Researcher: The target is a porin from Agromyces aureus: MIALGSTTAAPAFAATTSTITVEGLQSKCLQVRKVYIQEKYTVGPCVYAGVRIYPNGSNPVYTFTARR

The starting minibinder is: NSEEEERAGQAEFARKHPELNDLMDDIMERIAEFAEDHPRLASRVMRELHRIISRNRRARERDPSVSPEEFERIMRRKLLRVVRRHLGQ

Predicted complex (target, then binder):
């Protein structure tokens, strides 16, 4: 807590940018991203970010940035 | 660690090359059409695409002498060749 008389204006808290990783198609990434928008995050676009490899298959991976 | 670093590198690559990212979205949608019935083929195609992007992204980081436009043309050709080879398109 800022003590009395220690500041003339409260600094804006720096936004923490997180990278949100979603395993699946772009549409699944967009669904998750929509939730972040509803929670008032500033978000970047869902972009392809590789694949996750399993013994029995692989899934695409998408990411977006989120900041609030 | 190295998986997180590669993922970050591929995401940065996708942001830098939005037309290639759009192509990958289309390719992934096409793979999804047969992945339930042919999961091994889907996995093989995805692994090959991953290798192409990783290898060429890293090579460009070492030697960016090719113009961005030419690089994107080369990448589009390589990615579509994988699709054609495995999916007959």
């Amino acid at each position: 807590m800022i003590a009395l008389g220690s500041t003339t204006a409260a600094p804006a808290f720096a936004a923490t940018t997180s990278t949100i990783t979603v395993e699946g198609l772009q549409s699944k990434c967009l669904q998750v991203r929509k939730v972040y928008i509803q929670e008032k995050y500033t978000v970047g676009p869902c972009v392809y970010a590789g694949v996750r490899i399993y013994p029995n298959g692989s899934n695409p991976v998408y990411t977006f940035t989120a900041r609030r | 660690n190295s998986e997180e670093e590669e993922r970050a590198g591929q995401a940065e690559f996708a942001r830098k090359h939005p037309e290639l990212n759009d192509l990958m979205d289309d390719i992934m949608e096409r793979i999804a059409e047969f992945a339930e019935d042919h999961p091994r083929l889907a996995s093989r195609v995805m692994r090959e695409l991953h290798r192409i992007i990783s290898r060429n992204r890293r090579a460009r980081e070492r030697d960016p002498s090719v113009s961005p436009e030419e690089f994107e043309r080369i990448m589009r050709r390589k990615l579509l060749r994988v699709v054609r080879r495995h999916l007959g398109q």

Modeller: All structures and binding outcomes here are computed predictions, not measurements.

Researcher: The first trial changes the binder's E to R at position 3, M to F at 28 and M to E at 46. E3 forms a salt bridge with target R52, while the methionines meet target Y48 and V51, respectively. Is this affinity-enhancing, affinity-reducing or affinity-neutral?

Modeller: Strongly affinity-reducing, as predicted, with no reliable pose. Repulsion from target R52 and a charge beside nonpolar V51 may both contribute.

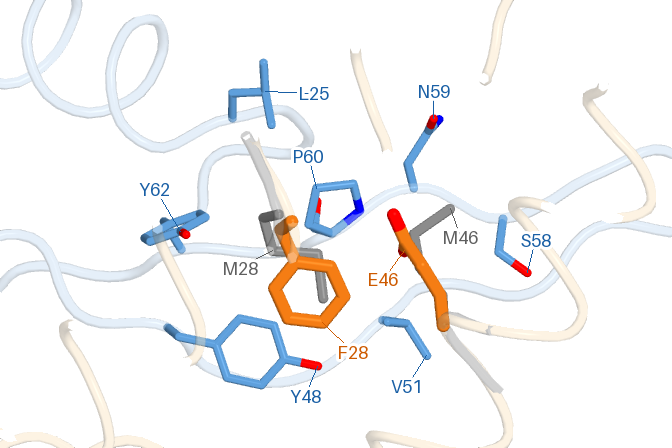
Binder M46E and M28F near target Y48, V51 and P60, with old side chains gray, new ones orange and target residues blue. Throughout, dashed lines are the polar contacts of just the one model drawn; the text counts only contacts that most of the models share.

Researcher: Binder D25 hydrogen-bonds to target Q26 and Y62, and binder S43 to target S58. How would you describe the impact of D to N at position 25 with S to N at 43?

Modeller: Negative, most likely. The binder's placement becomes uncertain, and the contacts don't explain why.

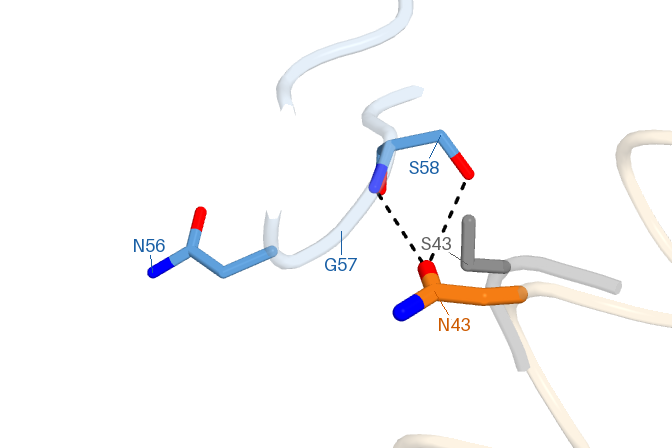
Binder S43N near target N56, G57 and S58.

Researcher: Binder N21 hydrogen-bonds to target Y48's backbone, and M28 and M46 share target P60. Say whether N to D at position 21, M to L at 28 and M to F at 46 raise binding.

Modeller: They don't; they lower predicted binding, leaving no dependable pose. Aspartate lacks asparagine's hydrogen-bond donor, which may matter.

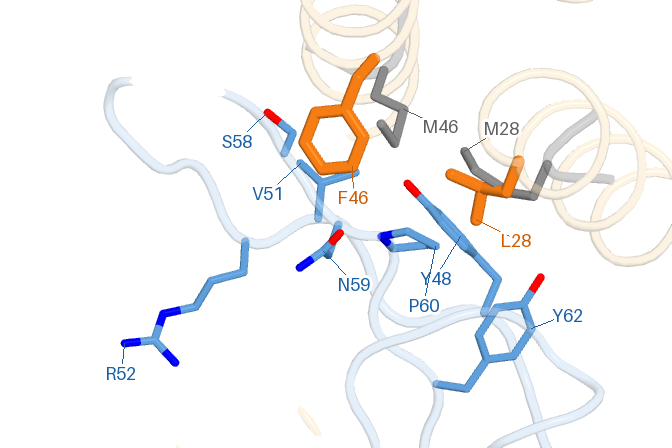
Binder M46F and M28L near target Y48, V51 and P60.

Researcher: Categorise E to D at position 3, R to E at 15 and A to S at 32. The originals touch target R52, V47 and L25, respectively.

Modeller: Sharply affinity-reducing in the model, with no settled placement. Acidic or polar groups may suit the target's nonpolar V47 and L25 poorly.

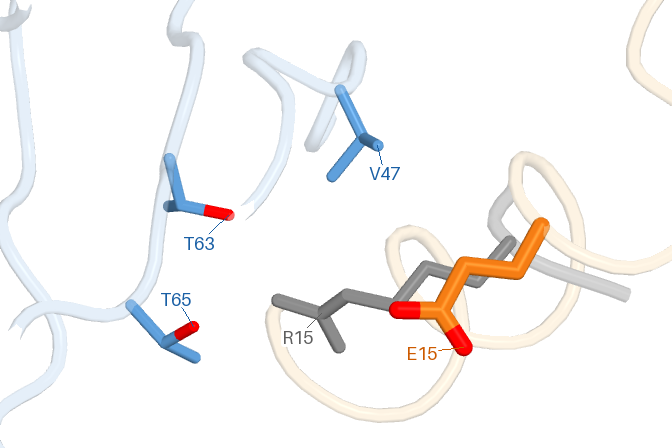
Binder R15E near target V47, T63 and T65.

Researcher: What is the impact of R to I at position 7, A to S at 14 and S to N at 43? R7 lies against target T21, A49 and V61, A14 against target V47, and S43 against target G57 and S58.

Modeller: Strongly positive, most likely; this becomes the parent. I7 keeps target V61, a good hydrophobic match. S14 and N43 add hydrogen bonds to the target backbone at Y48 and S58, and binder R47 gains bonds to target Y54 and S58. These may anchor two helices, though no substitution earns the credit alone.

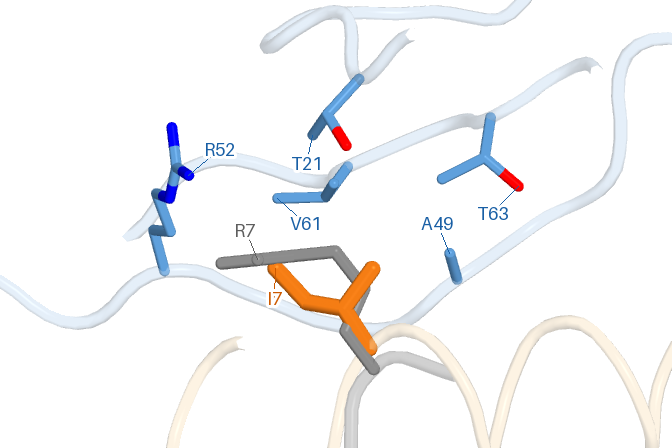
Binder R7I near target T21, A49 and V61.

Researcher: Say whether Q to S at position 10 and N to Y at 43 raise binding. Q10 touches target Y48 and A49, and N43 bonds to target S58.

Modeller: They don't; predicted binding falls steeply. S10 reaches only target A49, while Y43 rests on target N56, G57 and S58 without hydrogen bonds. Bulk seems a poor replacement for those bonds.

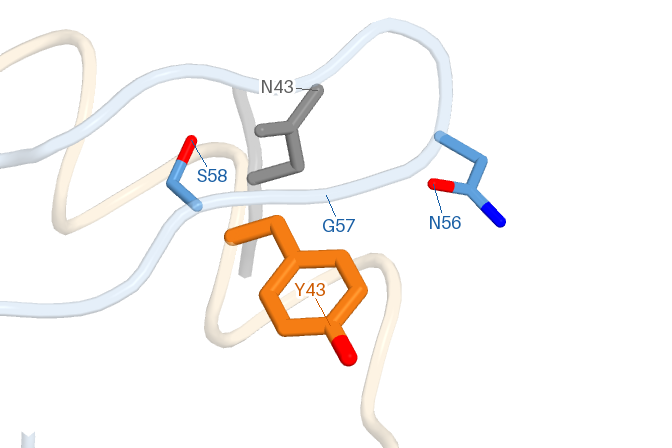
Binder N43Y near target N56, G57 and S58.

Researcher: Categorise F to L at position 13 with D to N at 25. F13 has no lasting target contact; D25 bonds to target Q26 and Y62.

Modeller: Affinity-enhancing, by prediction, and both are carried forward. L13 also stays off the target, N25 keeps the bond to target Y62, and binder H50 gains one to target V51's backbone. The benefit may be indirect.

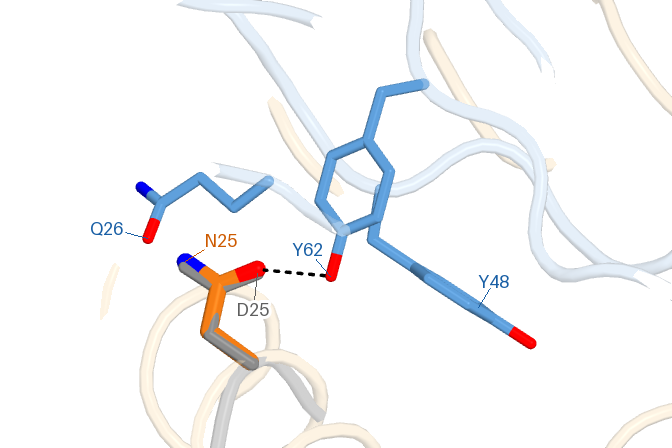
Binder D25N near target Q26, Y48 and Y62.

Researcher: How do I to F at position 7, N to Y at 21 and E to P at 29 affect binding? I7 touches target R52 and V61, N21 bonds to target Y48, and E29 grazes target L25.

Modeller: Very negatively, most likely, and no clear pose emerges. Proline may disrupt the second helix, and the rings may crowd the interface.

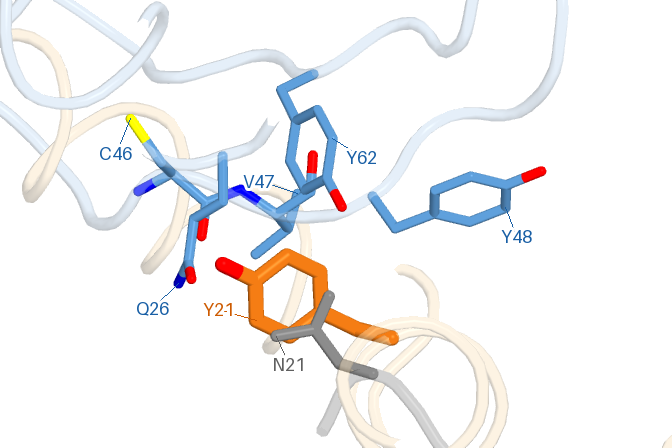
Binder N21Y near target V47 and Y48.

Researcher: Say whether A to V at position 11 and M to R at 46 raise binding. A11 skims the target around V47, and M46 meets target V51 and S58.

Modeller: They don't; predicted binding is about flat, so the parent stays. V11 settles against target V47, A49 and T63. R46 bonds to target S58, but binder R47 loses its bond there, so gains and losses may cancel.

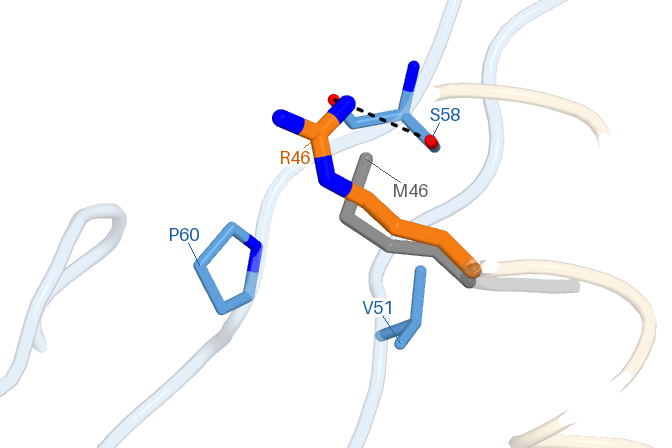
Binder M46R near target V51, S58 and P60.

Researcher: Categorise Q to K at position 10 and I to F at 53. Q10 contacts target A49, and binder I53 just reaches target Y48.

Modeller: Roughly affinity-neutral in the model. K10 adds target G50 and F53 leans on target Y48, perhaps offset by binder R47 losing its bond to target S58.

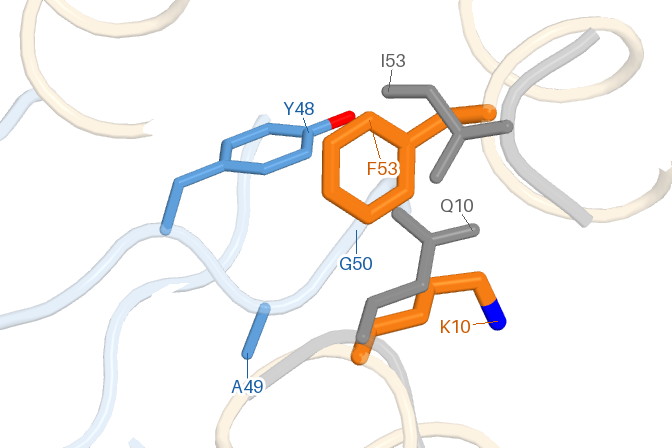
Binder Q10K and I53F near target Y48, A49 and G50.

Researcher: Describe the impact of I to M at position 7, Q to L at 10 and N to T at 43. Their target partners include V61, A49 and S58, respectively.

Modeller: Heavily negative, most likely. The binder shifts, M7 and L10 land on target V51, and T43 has no stable partner. Losing the bonds at 43 may let it slide.

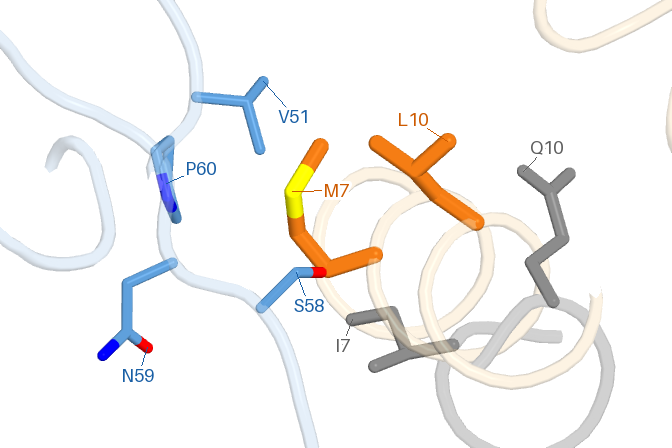
Binder I7M and Q10L near target V51, S58 and P60.

Researcher: Do E to H at position 29, N to S at 43 and M to V at 46 raise binding? E29 brushes target L25; the other two contact target S58.

Modeller: They don't; they greatly lower predicted binding, with no trustworthy pose. Short, branched valine may lack methionine's reach.

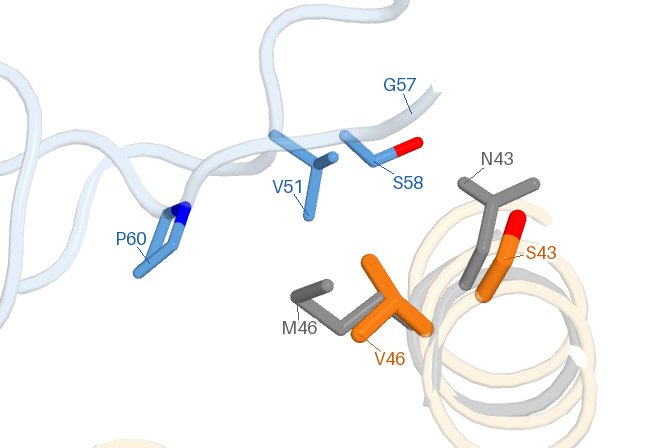
Binder N43S and M46V near target V51, G57 and S58.

Researcher: Categorise R to E at position 15 and M to F at 24, which currently rest on target V47 and Y48.

Modeller: Predicted to be strongly affinity-reducing, with placement unresolved. Both variants with E15 fare badly, though a rigid ring at 24 could also crowd target Y48.

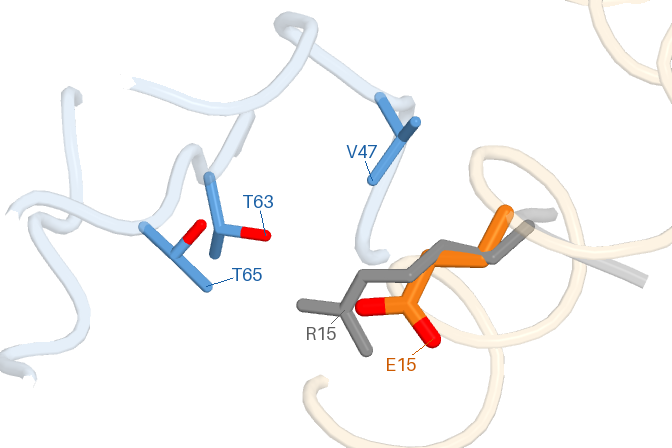
Binder R15E near target V47, T63 and T65.

Researcher: What is the impact of S to Q at position 14 and M to Y at 24? Both originals contact target Y48, the serine bonding to its backbone.

Modeller: Very negative, most likely, without a convincing pose. Larger side chains may not fit around that strand.

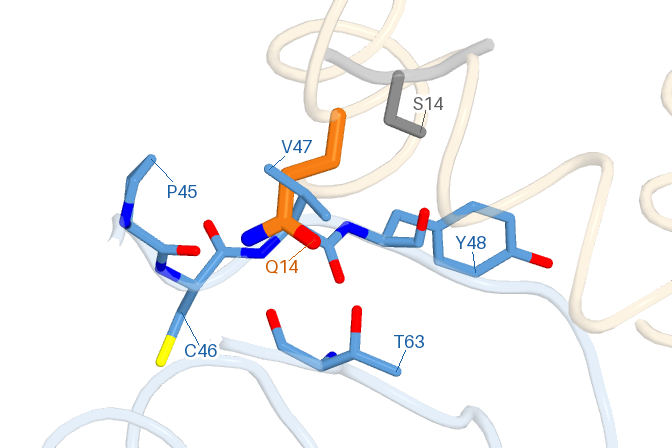
Binder S14Q near target V47 and Y48.

Researcher: Say whether E to D at position 3, Q to H at 10 and N to S at 43 raise binding. The originals contact target R52, A49 and S58, respectively.

Modeller: They don't; modelled binding is about level. D3 forms a salt bridge with target R52, H10 adds target G50, and S43 bonds to target S58's side chain but not its backbone. These changes may balance.

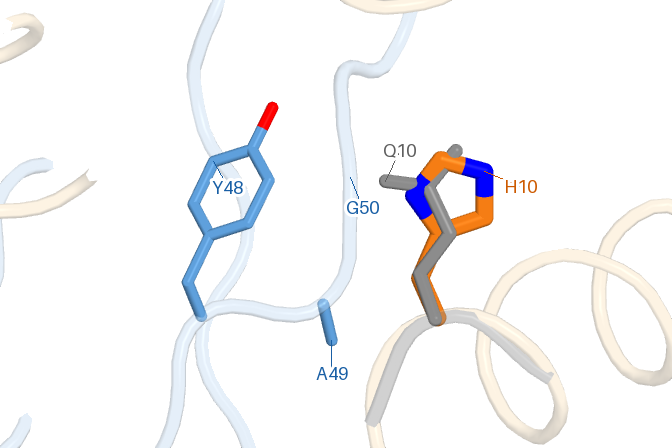
Binder Q10H near target Y48, A49 and G50.

Researcher: Categorise R to N at position 15, M to I at 24 and E to L at 29. These touch target V47, Y48 and, faintly, L25.

Modeller: Expected to be about affinity-neutral. Each replacement keeps its partner, suggesting that another aliphatic side chain can serve against target Y48.

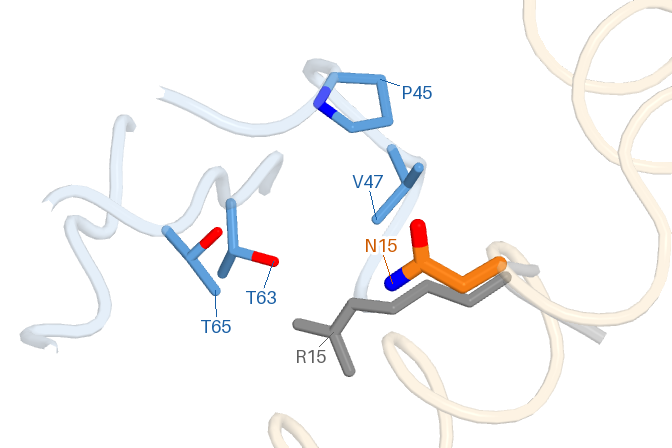
Binder R15N near target P45, V47 and T63.

Researcher: How would you describe M to S at position 28 with R to I at 47? M28 sits against target Y48 and P60; R47 touches target I53 and bonds to target Y54 and S58.

Modeller: Negative for binding, most likely. S28 hardly reaches the target, and I47 keeps only target I53. Lost packing and lost hydrogen bonds could both matter.

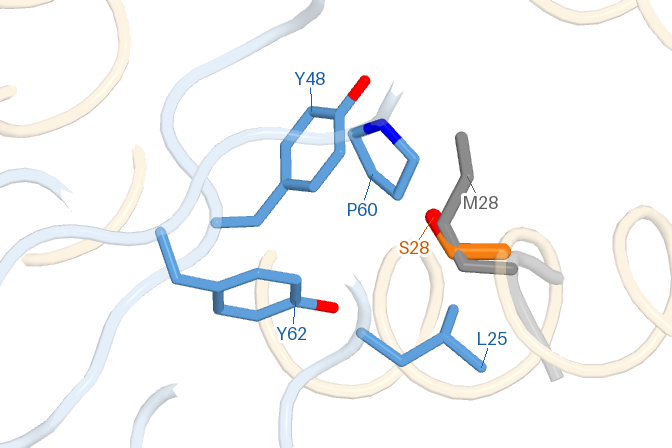
Binder M28S near target Y48, P60 and Y62.

Researcher: Do M to E at position 24, M to A at 28 and E to D at 29 raise binding? Both methionines press on target Y48, while E29 grazes target L25.

Modeller: They don't; predicted binding drops sharply and the pose is uncertain. Stripping hydrophobic cover from target Y48 is a plausible cause.

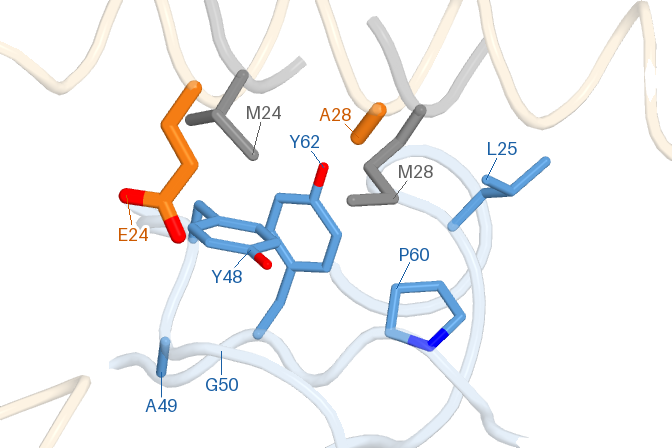
Binder M28A and M24E near target Y48 and P60.

Researcher: Categorise S to A at position 14, R to M at 15 and A to G at 32. S14 bonds to target Y48, R15 touches target V47, and A32 meets target L25.

Modeller: Strongly affinity-reducing, as modelled. A14 loses the bond, M15 moves to target P45, G32 scarcely reaches target L25, and binder N25 loses target Y62. Several supports seem to weaken together.

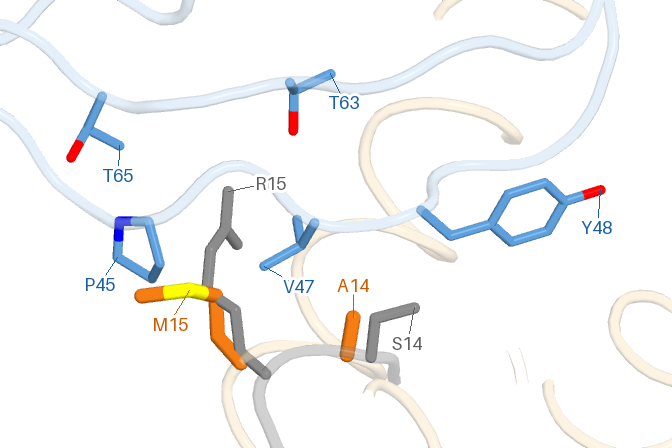
Binder S14A and R15M near target P45, V47 and Y48.

Researcher: Which design is best overall?

Modeller: The parent from the seventh trial, carrying I7, L13, S14, N25 and N43. It has a confidently modelled interface and is predicted to bind far better than the start: NSEEEEIAGQAELSRKHPELNDLMNDIMERIAEFAEDHPRLANRVMRELHRIISRNRRARERDPSVSPEEFERIMRRKLLRVVRRHLGQ

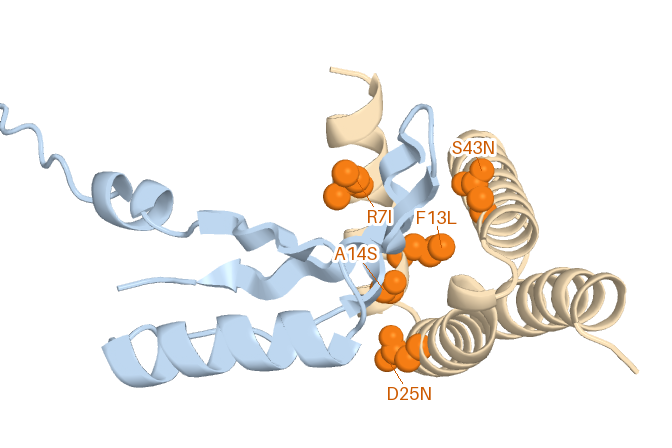
The final complex, with the target pale blue, the binder pale orange and side chains that differ from the start as orange spheres.

Researcher: What does this target want from a binder?

Modeller: The predictions favor polar side chains that hydrogen-bond to its backbone: binder S14 and N21 to target Y48, and binder N43, R47 and H50 to target S58, Y54 and V51, respectively. Binder N25 adds a bond to target Y62. They also favor nonaromatic hydrophobic packing: methionine or isoleucine at 24 and methionine at 28 on target Y48, isoleucine at 7 on target V61, and alanine at 32 on target L25. Position 46 suits long, flexible methionine or arginine.

Because substitutions come in groups, the warnings are inferences. The predictions lean against aromatics at 7, 21, 24 and 43, acids at 15, 21, 24 and 46, proline in the second helix, and replacing binder S14 or M28.